# A nanobody against a DUF4326 domain-containing protein

The target, a DUF4326 domain-containing protein from Parafrankia: MTSPTRITVYPRRRKAAAGTLNVTRIGRYGNPFLVDEHGQDKAVRLHAAWLVGAGPDSYPNGKRKFHLSRSWVLANLAPVATAPYVGCTCDPDEPCHADTLIRLATREVA

The starting nanobody: QVQLQESGGGLVQPGGSLRLSCAASGTIYNMDFMGWYRQAPGKERELVASILGRNLIVYAESVEGRFTISRDNVKNTLYLQMNSLKPEDTAMYYCRDYNTNSWGQGTQVTVSS

Predicted starting complex, target first:
Amino acid sequence: MTSPTRITVYPRRRKAAAGTLNVTRIGRYGNPFLVDEHGQDKAVRLHAAWLVGAGPDSYPNGKRKFHLSRSWVLANLAPVATAPYVGCTCDPDEPCHADTLIRLATREVA
Amino acid sequence: QVQLQESGGGLVQPGGSLRLSCAASGTIYNMDFMGWYRQAPGKERELVASILGRNLIVYAESVEGRFTISRDNVKNTLYLQMNSLKPEDTAMYYCRDYNTNSWGQGTQVTVSS
């Protein structure tokens, strides 16, 4: 089974490729660490550290009615592993929390 | 199915250094998804550092710049180089394999005058 491809999604400009799992903050796979507060690189590192145990389990997700929960993400890595595409709004050549999700979901077994 | 054994802990003065090792045995896939955690008395266990695949290493903010995580896939050993140790680094240190969610028994690090 092939690993997911990370792609950039443009929600206001065009439809994403069929089978794209959207990992922006519109859903529960979003990164609670904002790029505007931390910069791109640090936001990605904080997200990764969070998923492996740094800090509280959950954070509010702006005005949305659900929190972003580490426990939920870890319990829901299977959809990430099986999606043909994993989509975020980051530029293609930037580090992105989508990369971390894919790494965790598809961890290699030798 | 993975057994993890930490070593290298001990008593050290503030400003000193220690290197922790975590030897992995049993059904080992690789050391590319491993981490160090610590727990001081009366506190919750907290992340220290993790390797999350070939190109992603993360550190807790409190140890960044002072601690270095590394591994040796030939020896199936994870390392934590701890420099500029402070009394607040005093804790039981555990290694973790994310692939099997396995933990070691821990090694004590005590930083005291």
């Amino acid at each position: 089974m092939t690993s997911p491809t990370r792609i950039t999604v443009y929600p206001r400009r065009r439809k994403a490729a069929a089978g794209t799992l959207n990992v922006t903050r519109i859903g529960r796979y979003g990164n609670p660490f904002l790029v505007d507060e931390h910069g791109q690189d640090k936001a990605v590192r904080l997200h990764a550290a969070w998923l492996v145990g740094a800090g509280p389990d959950s954070y509010p997700n702006g005005k949305r009615k659900f929190h972003l929960s580490r426990s939920w993400v870890l319990a829901n890595l299977a959809p990430v592993a099986t999606a043909p595409y994993v989509g975020c709004t980051c530029d293609p050549d930037e580090p992105c929390h989508a990369d971390t999700l894919i790494r965790l979901a598809t961890r290699e077994v030798a | 199915q993975v057994q993890l054994q930490e070593s290298g802990g001990g008593l050290v003065q503030p400003g000193g250094s220690l290197r922790l090792s975590c030897a992995a045995s049993g059904t080992i896939y690789n050391m590319d998804f491993m981490g160090w955690y610590r727990q001081a008395p009366g506190k919750e266990r907290e992340l220290v550092a993790s390797i999350l695949g070939r190109n992603l290493i993360v550190y807790a903010e409190s140890v960044e710049g002072r601690f270095t995580i590394s591994r040796d896939n030939v020896k199936n050993t994870l390392y934590l180089q701890m420099n500029s140790l402070k009394p607040e680094d005093t804790a039981m240190y555990y290694c973790r394999d994310y692939n099997t969610n396995s933990w070691g028994q821990g090694t004590q690090v005590t930083v005291s005058s």

The site spans two largely helical stretches of the target. One runs from Lys42 to Ala54 and offers small hydrophobic side chains at Ala48, Ala49 and Val52. The other runs from Thr100 through Arg103, Arg107 and Glu108 to Ala110, the last residue shown.

Initially, the nanobody's Leu47, Leu52, Val58 and Tyr98 lean on the first stretch, Tyr37 hydrogen-bonds to the backbone of target Val52, and Phe33 lies against target Arg103 and Arg107. Numbering is sequential along each chain and follows no antibody scheme.

All structures and binding outcomes here are computed, not measured. Each round swaps nanobody residues in the reference, the best design so far.

## The CDRs across both stretches

Round 1 tries Y29R+Y98L, which seems, by prediction, favorable to binding. In CDR1, Tyr29 has no steady partner, whereas Arg29 forms a salt bridge with target Glu108. In CDR3, Leu98 keeps the tyrosine's contact with target Val52 and adds a hydrogen bond from its backbone to Arg107. Either swap could be responsible, and both enter the reference.

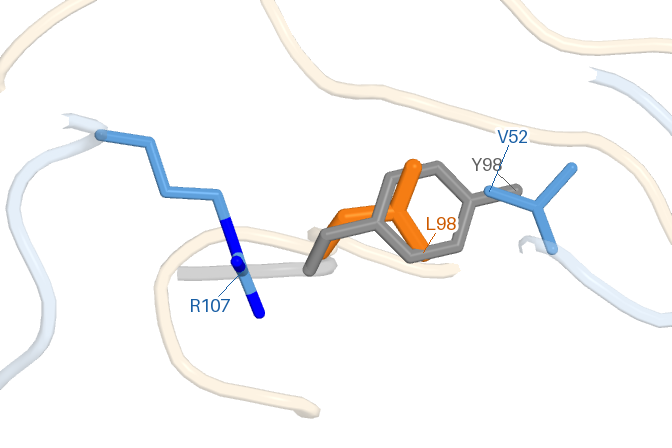
Y98L beside Val52 and Arg107, with the old side chain gray, the new one orange and target residues blue. In every panel, a dashed line is a polar contact in that particular model; only those that persist from model to model count as bonds in the text.

Round 2 brings V58Y, and modelling suggests much poorer binding. Val58 in CDR2 sits against target Ala48 and Ala49; tyrosine trades Ala48 for Ala54, and the nanobody shifts. Its Phe33, Leu47 and Leu56 each lose a partner, although Arg96 gains a hydrogen bond. The ring is probably too bulky for this spot, and valine stays.

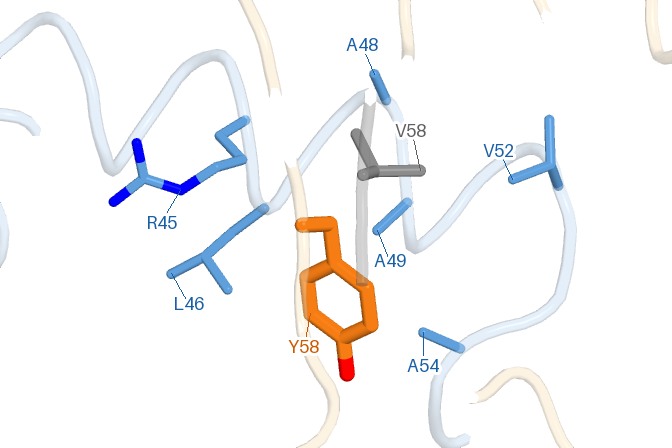
V58Y near target Ala48, Ala49 and Ala54.

In round 3, L98F is predicted to be detrimental relative to the reference. Phenylalanine still meets target Val52, but the backbone hydrogen bond to Arg107 disappears. Tyr98 also lacks that bond, so an aromatic ring may hold CDR3 less suitably than leucine does. Leu98 remains.

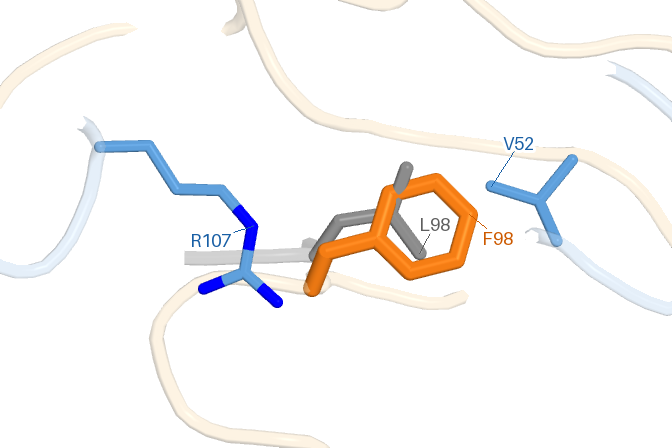
L98F with target Val52 and Arg107.

Round 4's R29H+L98D form performs far worse than the reference in the model. His29 touches target Glu108 and Ala110 but makes no salt bridge. Asp98 gives up Val52 and the hydrogen bond, merely grazing Arg107. A carboxylate is a poor partner for valine, though the two losses cannot be separated. Both swaps are dropped.

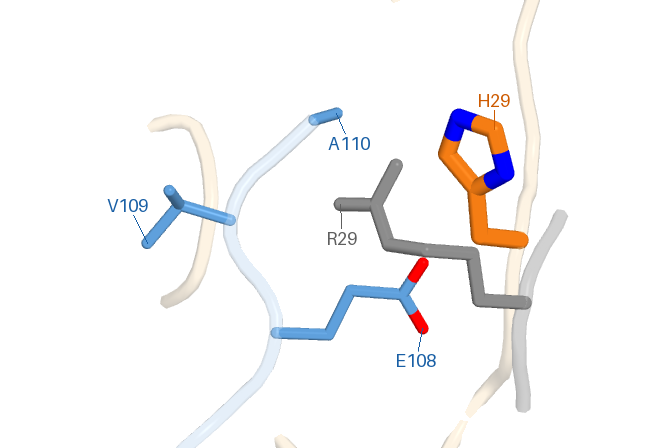
R29H beside target Glu108, Val109 and Ala110.

Round 5 introduces R29Y+L52F, which appears strongly unfavorable to predicted binding. In the reference, Arg29 pairs with target Glu108, and Leu52 in CDR2 rests on target Ala48 and Val52. The variant cannot be placed reliably on the target, so there are no new contacts to explain the result. Neither swap is kept.

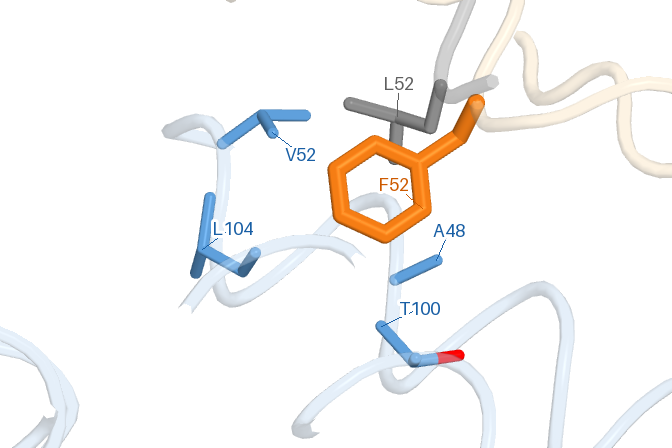
L52F with target Ala48, Val52, Thr100 and Leu104.

For F33Q in round 6, the calculation suggests much weaker binding. Phe33 in CDR1 lies against target Arg103, Leu104 and Arg107, which glutamine only brushes. Arginine offers a hydrocarbon stem and a flat, charged tip, both good partners for an aromatic ring, and a flexible amide probably cannot match that fit. Phe33 stays.

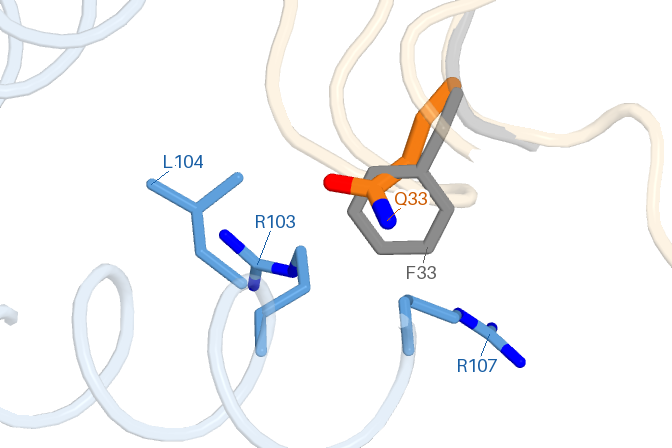
F33Q facing target Arg103, Leu104 and Arg107.

## CDR2 and the surface around Arg103

Round 7's L56F is expected to benefit binding relative to the reference. Leu56 in CDR2 reaches only target Arg103, while phenylalanine also covers Val44, Arg45 and Ala48. The broader side chain spans both stretches, plausibly burying more surface. Phe56 joins the reference.

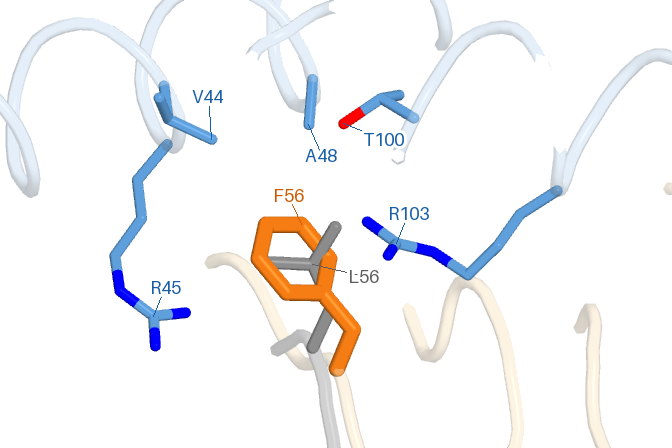
L56F among target Val44, Arg45, Ala48 and Arg103.

In round 8, the F33M+L52F form is predicted to perform far worse than the reference. Met33 makes only glancing contact with target Arg103, Leu104 and Arg107, where the ring sits firmly. Phe52 keeps target Ala48 and Val52 and adds Thr100 and Leu104, but loses the leucine's backbone hydrogen bond to Arg103. The blame cannot be divided, and both swaps are discarded.

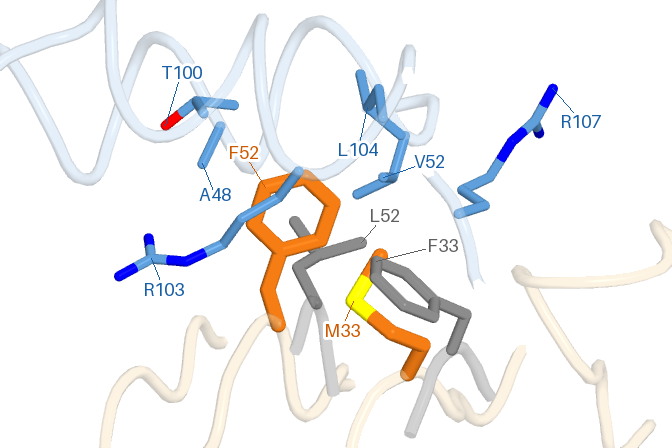
F33M and L52F near target Ala48, Val52, Arg103, Leu104 and Arg107.

## The target's tail and the neighboring helices

Round 9 places N99R in the reference, where it seems favorable to computed binding. Asn99 in CDR3 hardly reaches target Arg107 and Glu108. Arginine lies against both and hydrogen-bonds to the backbones of Arg107 and Ala110. The nanobody's Arg29 now meets target Val109, and Asn30 and Phe33 engage Ala110, although Phe33 leaves Leu104. Arginine's reach and hydrogen-bond donors may hold the tail in place, and it is carried forward.

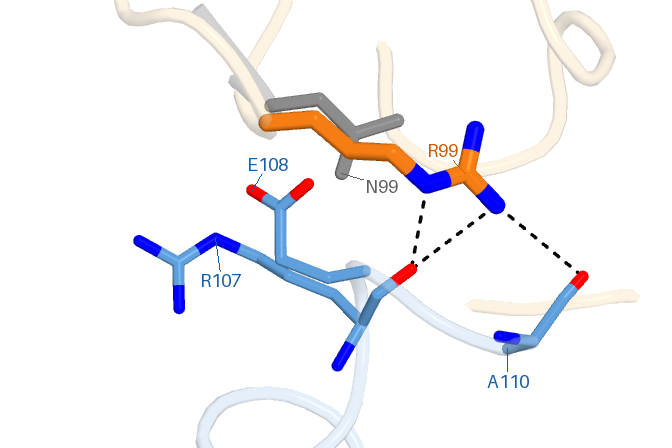
N99R with target Arg107, Glu108 and Ala110.

Round 10 tests F56N, and modelling suggests poorer binding. Of the ring's target partners, Arg45, Ala48 and Arg103, asparagine keeps only Arg45. The nanobody shifts, gaining a salt bridge from Asp32 to target Arg103 but losing CDR1's hold on Arg107 and Ala110. A small polar residue apparently cannot span the two stretches, so Phe56 remains.

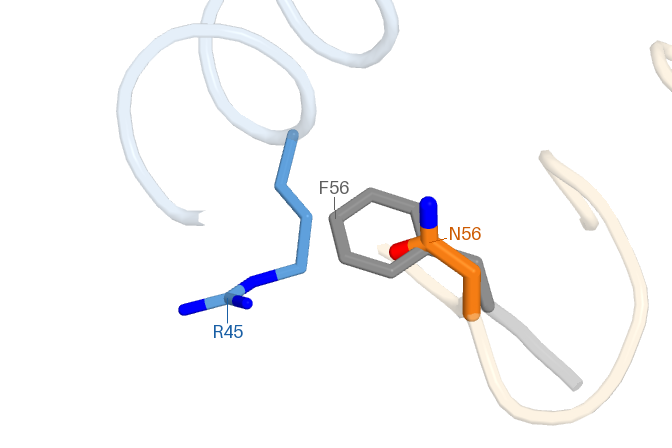
F56N beside target Arg45, with the old binder laid onto the new pose.

R29K+R99H, in round 11, is predicted to be detrimental relative to the reference. Lys29 exchanges contact with target Val109 for a hydrogen bond to the Glu108 backbone. His99 still bonds to the Arg107 backbone but misses Glu108 and Ala110, and CDR1 also lets go of Ala110. Histidine's shorter reach may matter, but neither swap is tested alone. Both arginines stay.

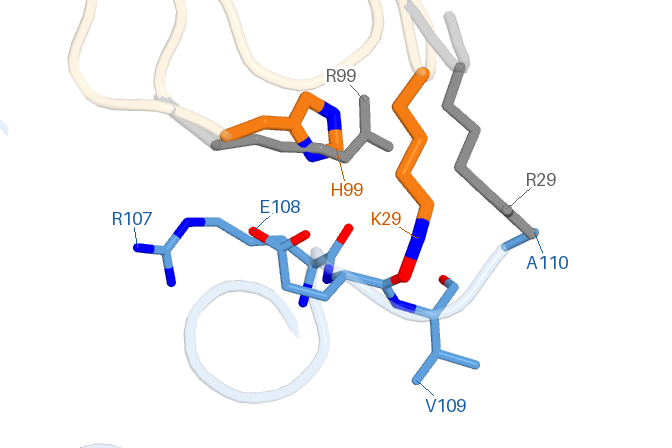
R29K and R99H along target Arg107, Glu108, Val109 and Ala110.

## CDR1 and CDR3 around Arg107

Round 12's F33K form performs far worse than the reference in the prediction. Lysine hydrogen-bonds to the backbone of target Arg103 but loses the ring's packing against Arg103, Arg107 and Ala110. The nanobody's Arg29 and Asn30 also release the tail. The new bond seems poor compensation for the lost surface, and the swap is rejected.

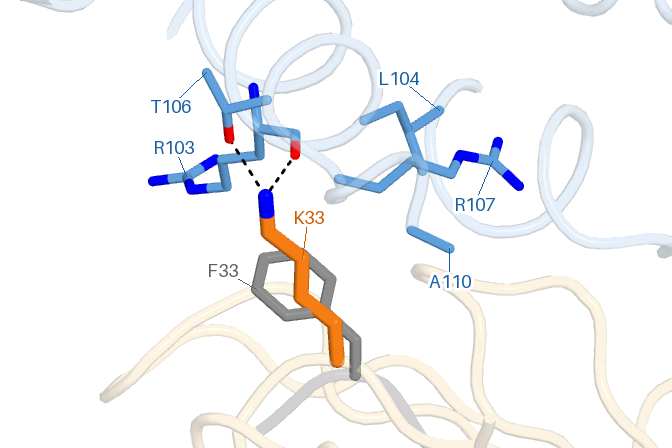
F33K near target Arg103, Arg107 and Ala110.

In round 13, F33R seems strongly unfavorable to modelled binding. Arginine only skims target Arg103, Leu104 and Arg107, and the nanobody's Asn30 and Leu52 lose their hydrogen bonds. Like charges may repel here, but neutral glutamine also fares badly, so the missing ring is the simpler explanation. Phe33 is retained.

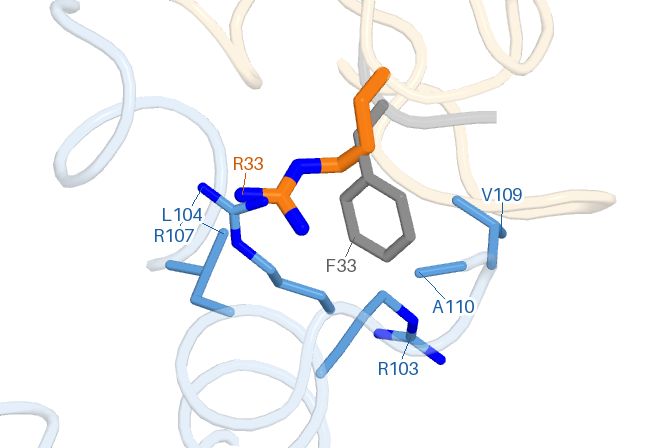
F33R facing target Arg103, Leu104, Arg107 and Ala110.

For round 14's R99E, the computation suggests much poorer binding. Glutamate forms a salt bridge with target Arg107, but it cannot donate arginine's hydrogen bonds to the target backbone. CDR1 loses its contacts with Val109 and Ala110, and the nanobody's Arg29 ends up near the like-charged Arg107. Arg99 stays.

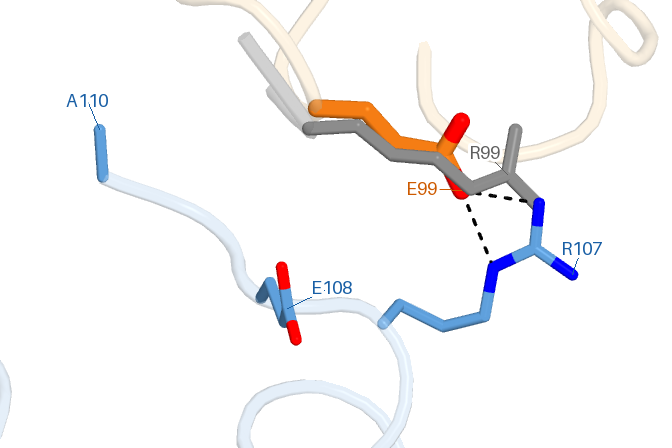
R99E with target Arg107, Glu108 and Ala110.

In round 15, R99D is expected to be strongly detrimental relative to the reference. The shorter acid also pairs with target Arg107, while the backbone hydrogen bonds and CDR1's tail contacts again vanish. Holding the tail seems to matter more than matching one nearby charge. The reference is unchanged.

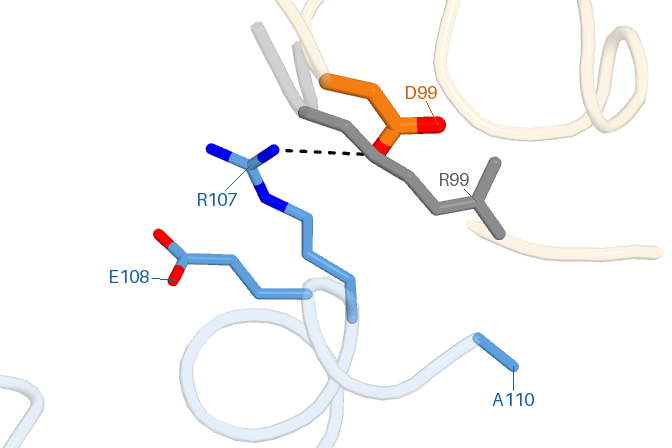
R99D beside target Arg107, Glu108 and Ala110.

Round 16's R96G form is predicted to perform far worse than the reference. Arg96 in CDR3 scarcely meets target Val52, and glycine has no steady partner, so direct contacts explain little. Yet the nanobody shifts and CDR1 loses Val109 and Ala110. Arg96 may support the loop's shape, and it is kept.

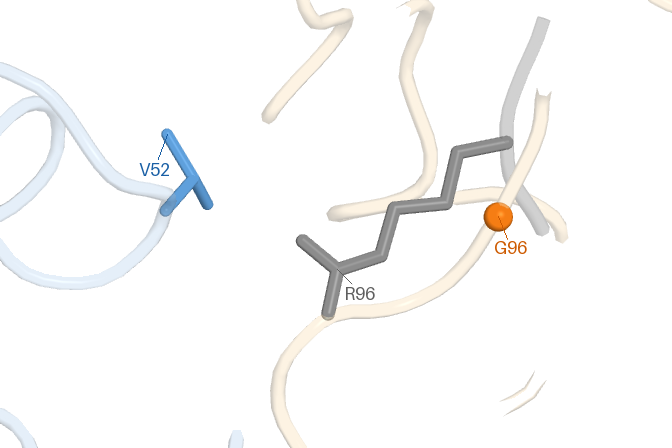
R96G near target Val52.

Round 17 tries R99F, which appears strongly unfavorable to predicted binding. Phenylalanine preserves arginine's packing against target Arg107 and Glu108 but cannot make its hydrogen bonds, and CDR1 again releases the tail. Bulk alone seems insufficient, so Arg99 remains.

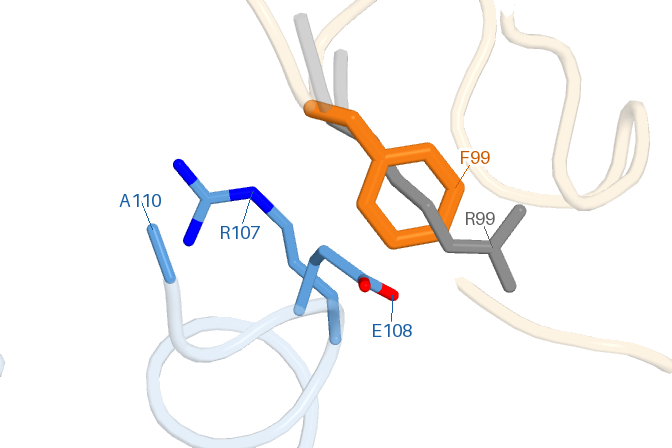
R99F against target Arg107, Glu108 and Ala110.

Round 18 revisits F33Q, now alongside Phe56 and Arg99, and modelling suggests much poorer binding. Glutamine rests on target Arg107 but loses Arg103 and Ala110, while the nanobody's Arg29, Asn30 and Leu52 each lose a contact. The ring appears to matter in both backgrounds, and it stays.

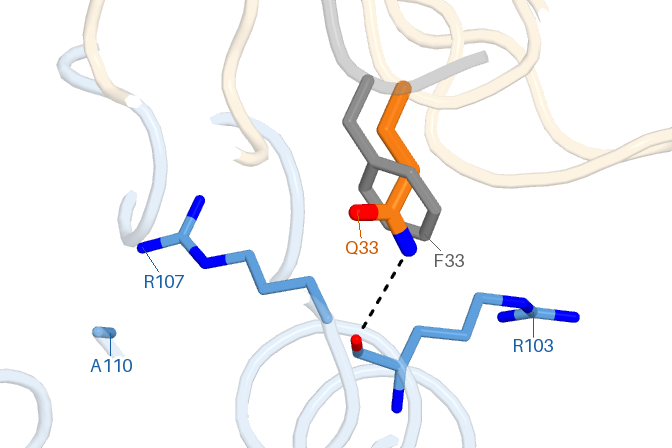
F33Q with target Arg103, Arg107 and Ala110.

## What the target wants from a binder

The best design is the reference from round 9, carrying Y29R+L56F+Y98L+N99R. It is predicted to bind far better than the start, with a confidently modelled interface.

Its sequence: QVQLQESGGGLVQPGGSLRLSCAASGTIRNMDFMGWYRQAPGKERELVASILGRNFIVYAESVEGRFTISRDNVKNTLYLQMNSLKPEDTAMYYCRDLRTNSWGQGTQVTVSS

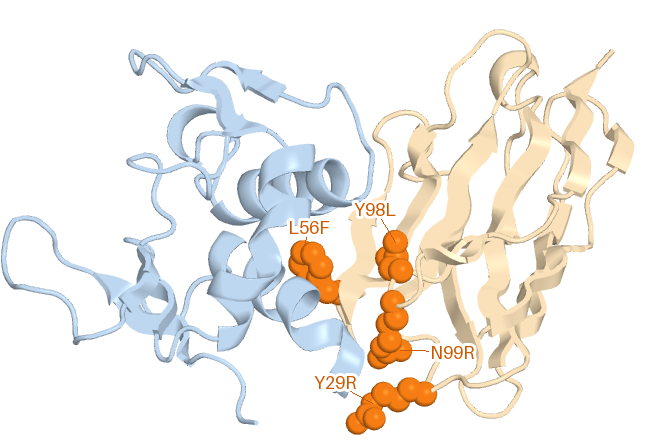
The whole final complex, with the target pale blue, the binder pale orange and side chains that differ from the start as orange spheres.

Over target Ala48, Ala49 and Val52, the predictions favor aliphatic side chains: the nanobody's Leu47, Leu52, Val58 and Leu98. Aromatic swaps fare worse at 58 and 98, and phenylalanine at 52 does so only in paired tests. From the framework, Tyr37 bonds to the target's Val52 backbone, and Glu61 pairs with target Lys42.

Against the target's arginines, the predictions favor aromatic rings: Phe33 on Arg103 and Arg107, and Phe56 between Arg45 and Arg103. At the tail they favor a long hydrogen-bond donor, Arg99, supported by Asn30 and by Arg29, whose own contribution is never isolated.

They disfavor polar or charged replacements for Phe33, a small polar residue at 56, acids or phenylalanine at 99, and glycine in place of Arg96, however little that arginine touches the target.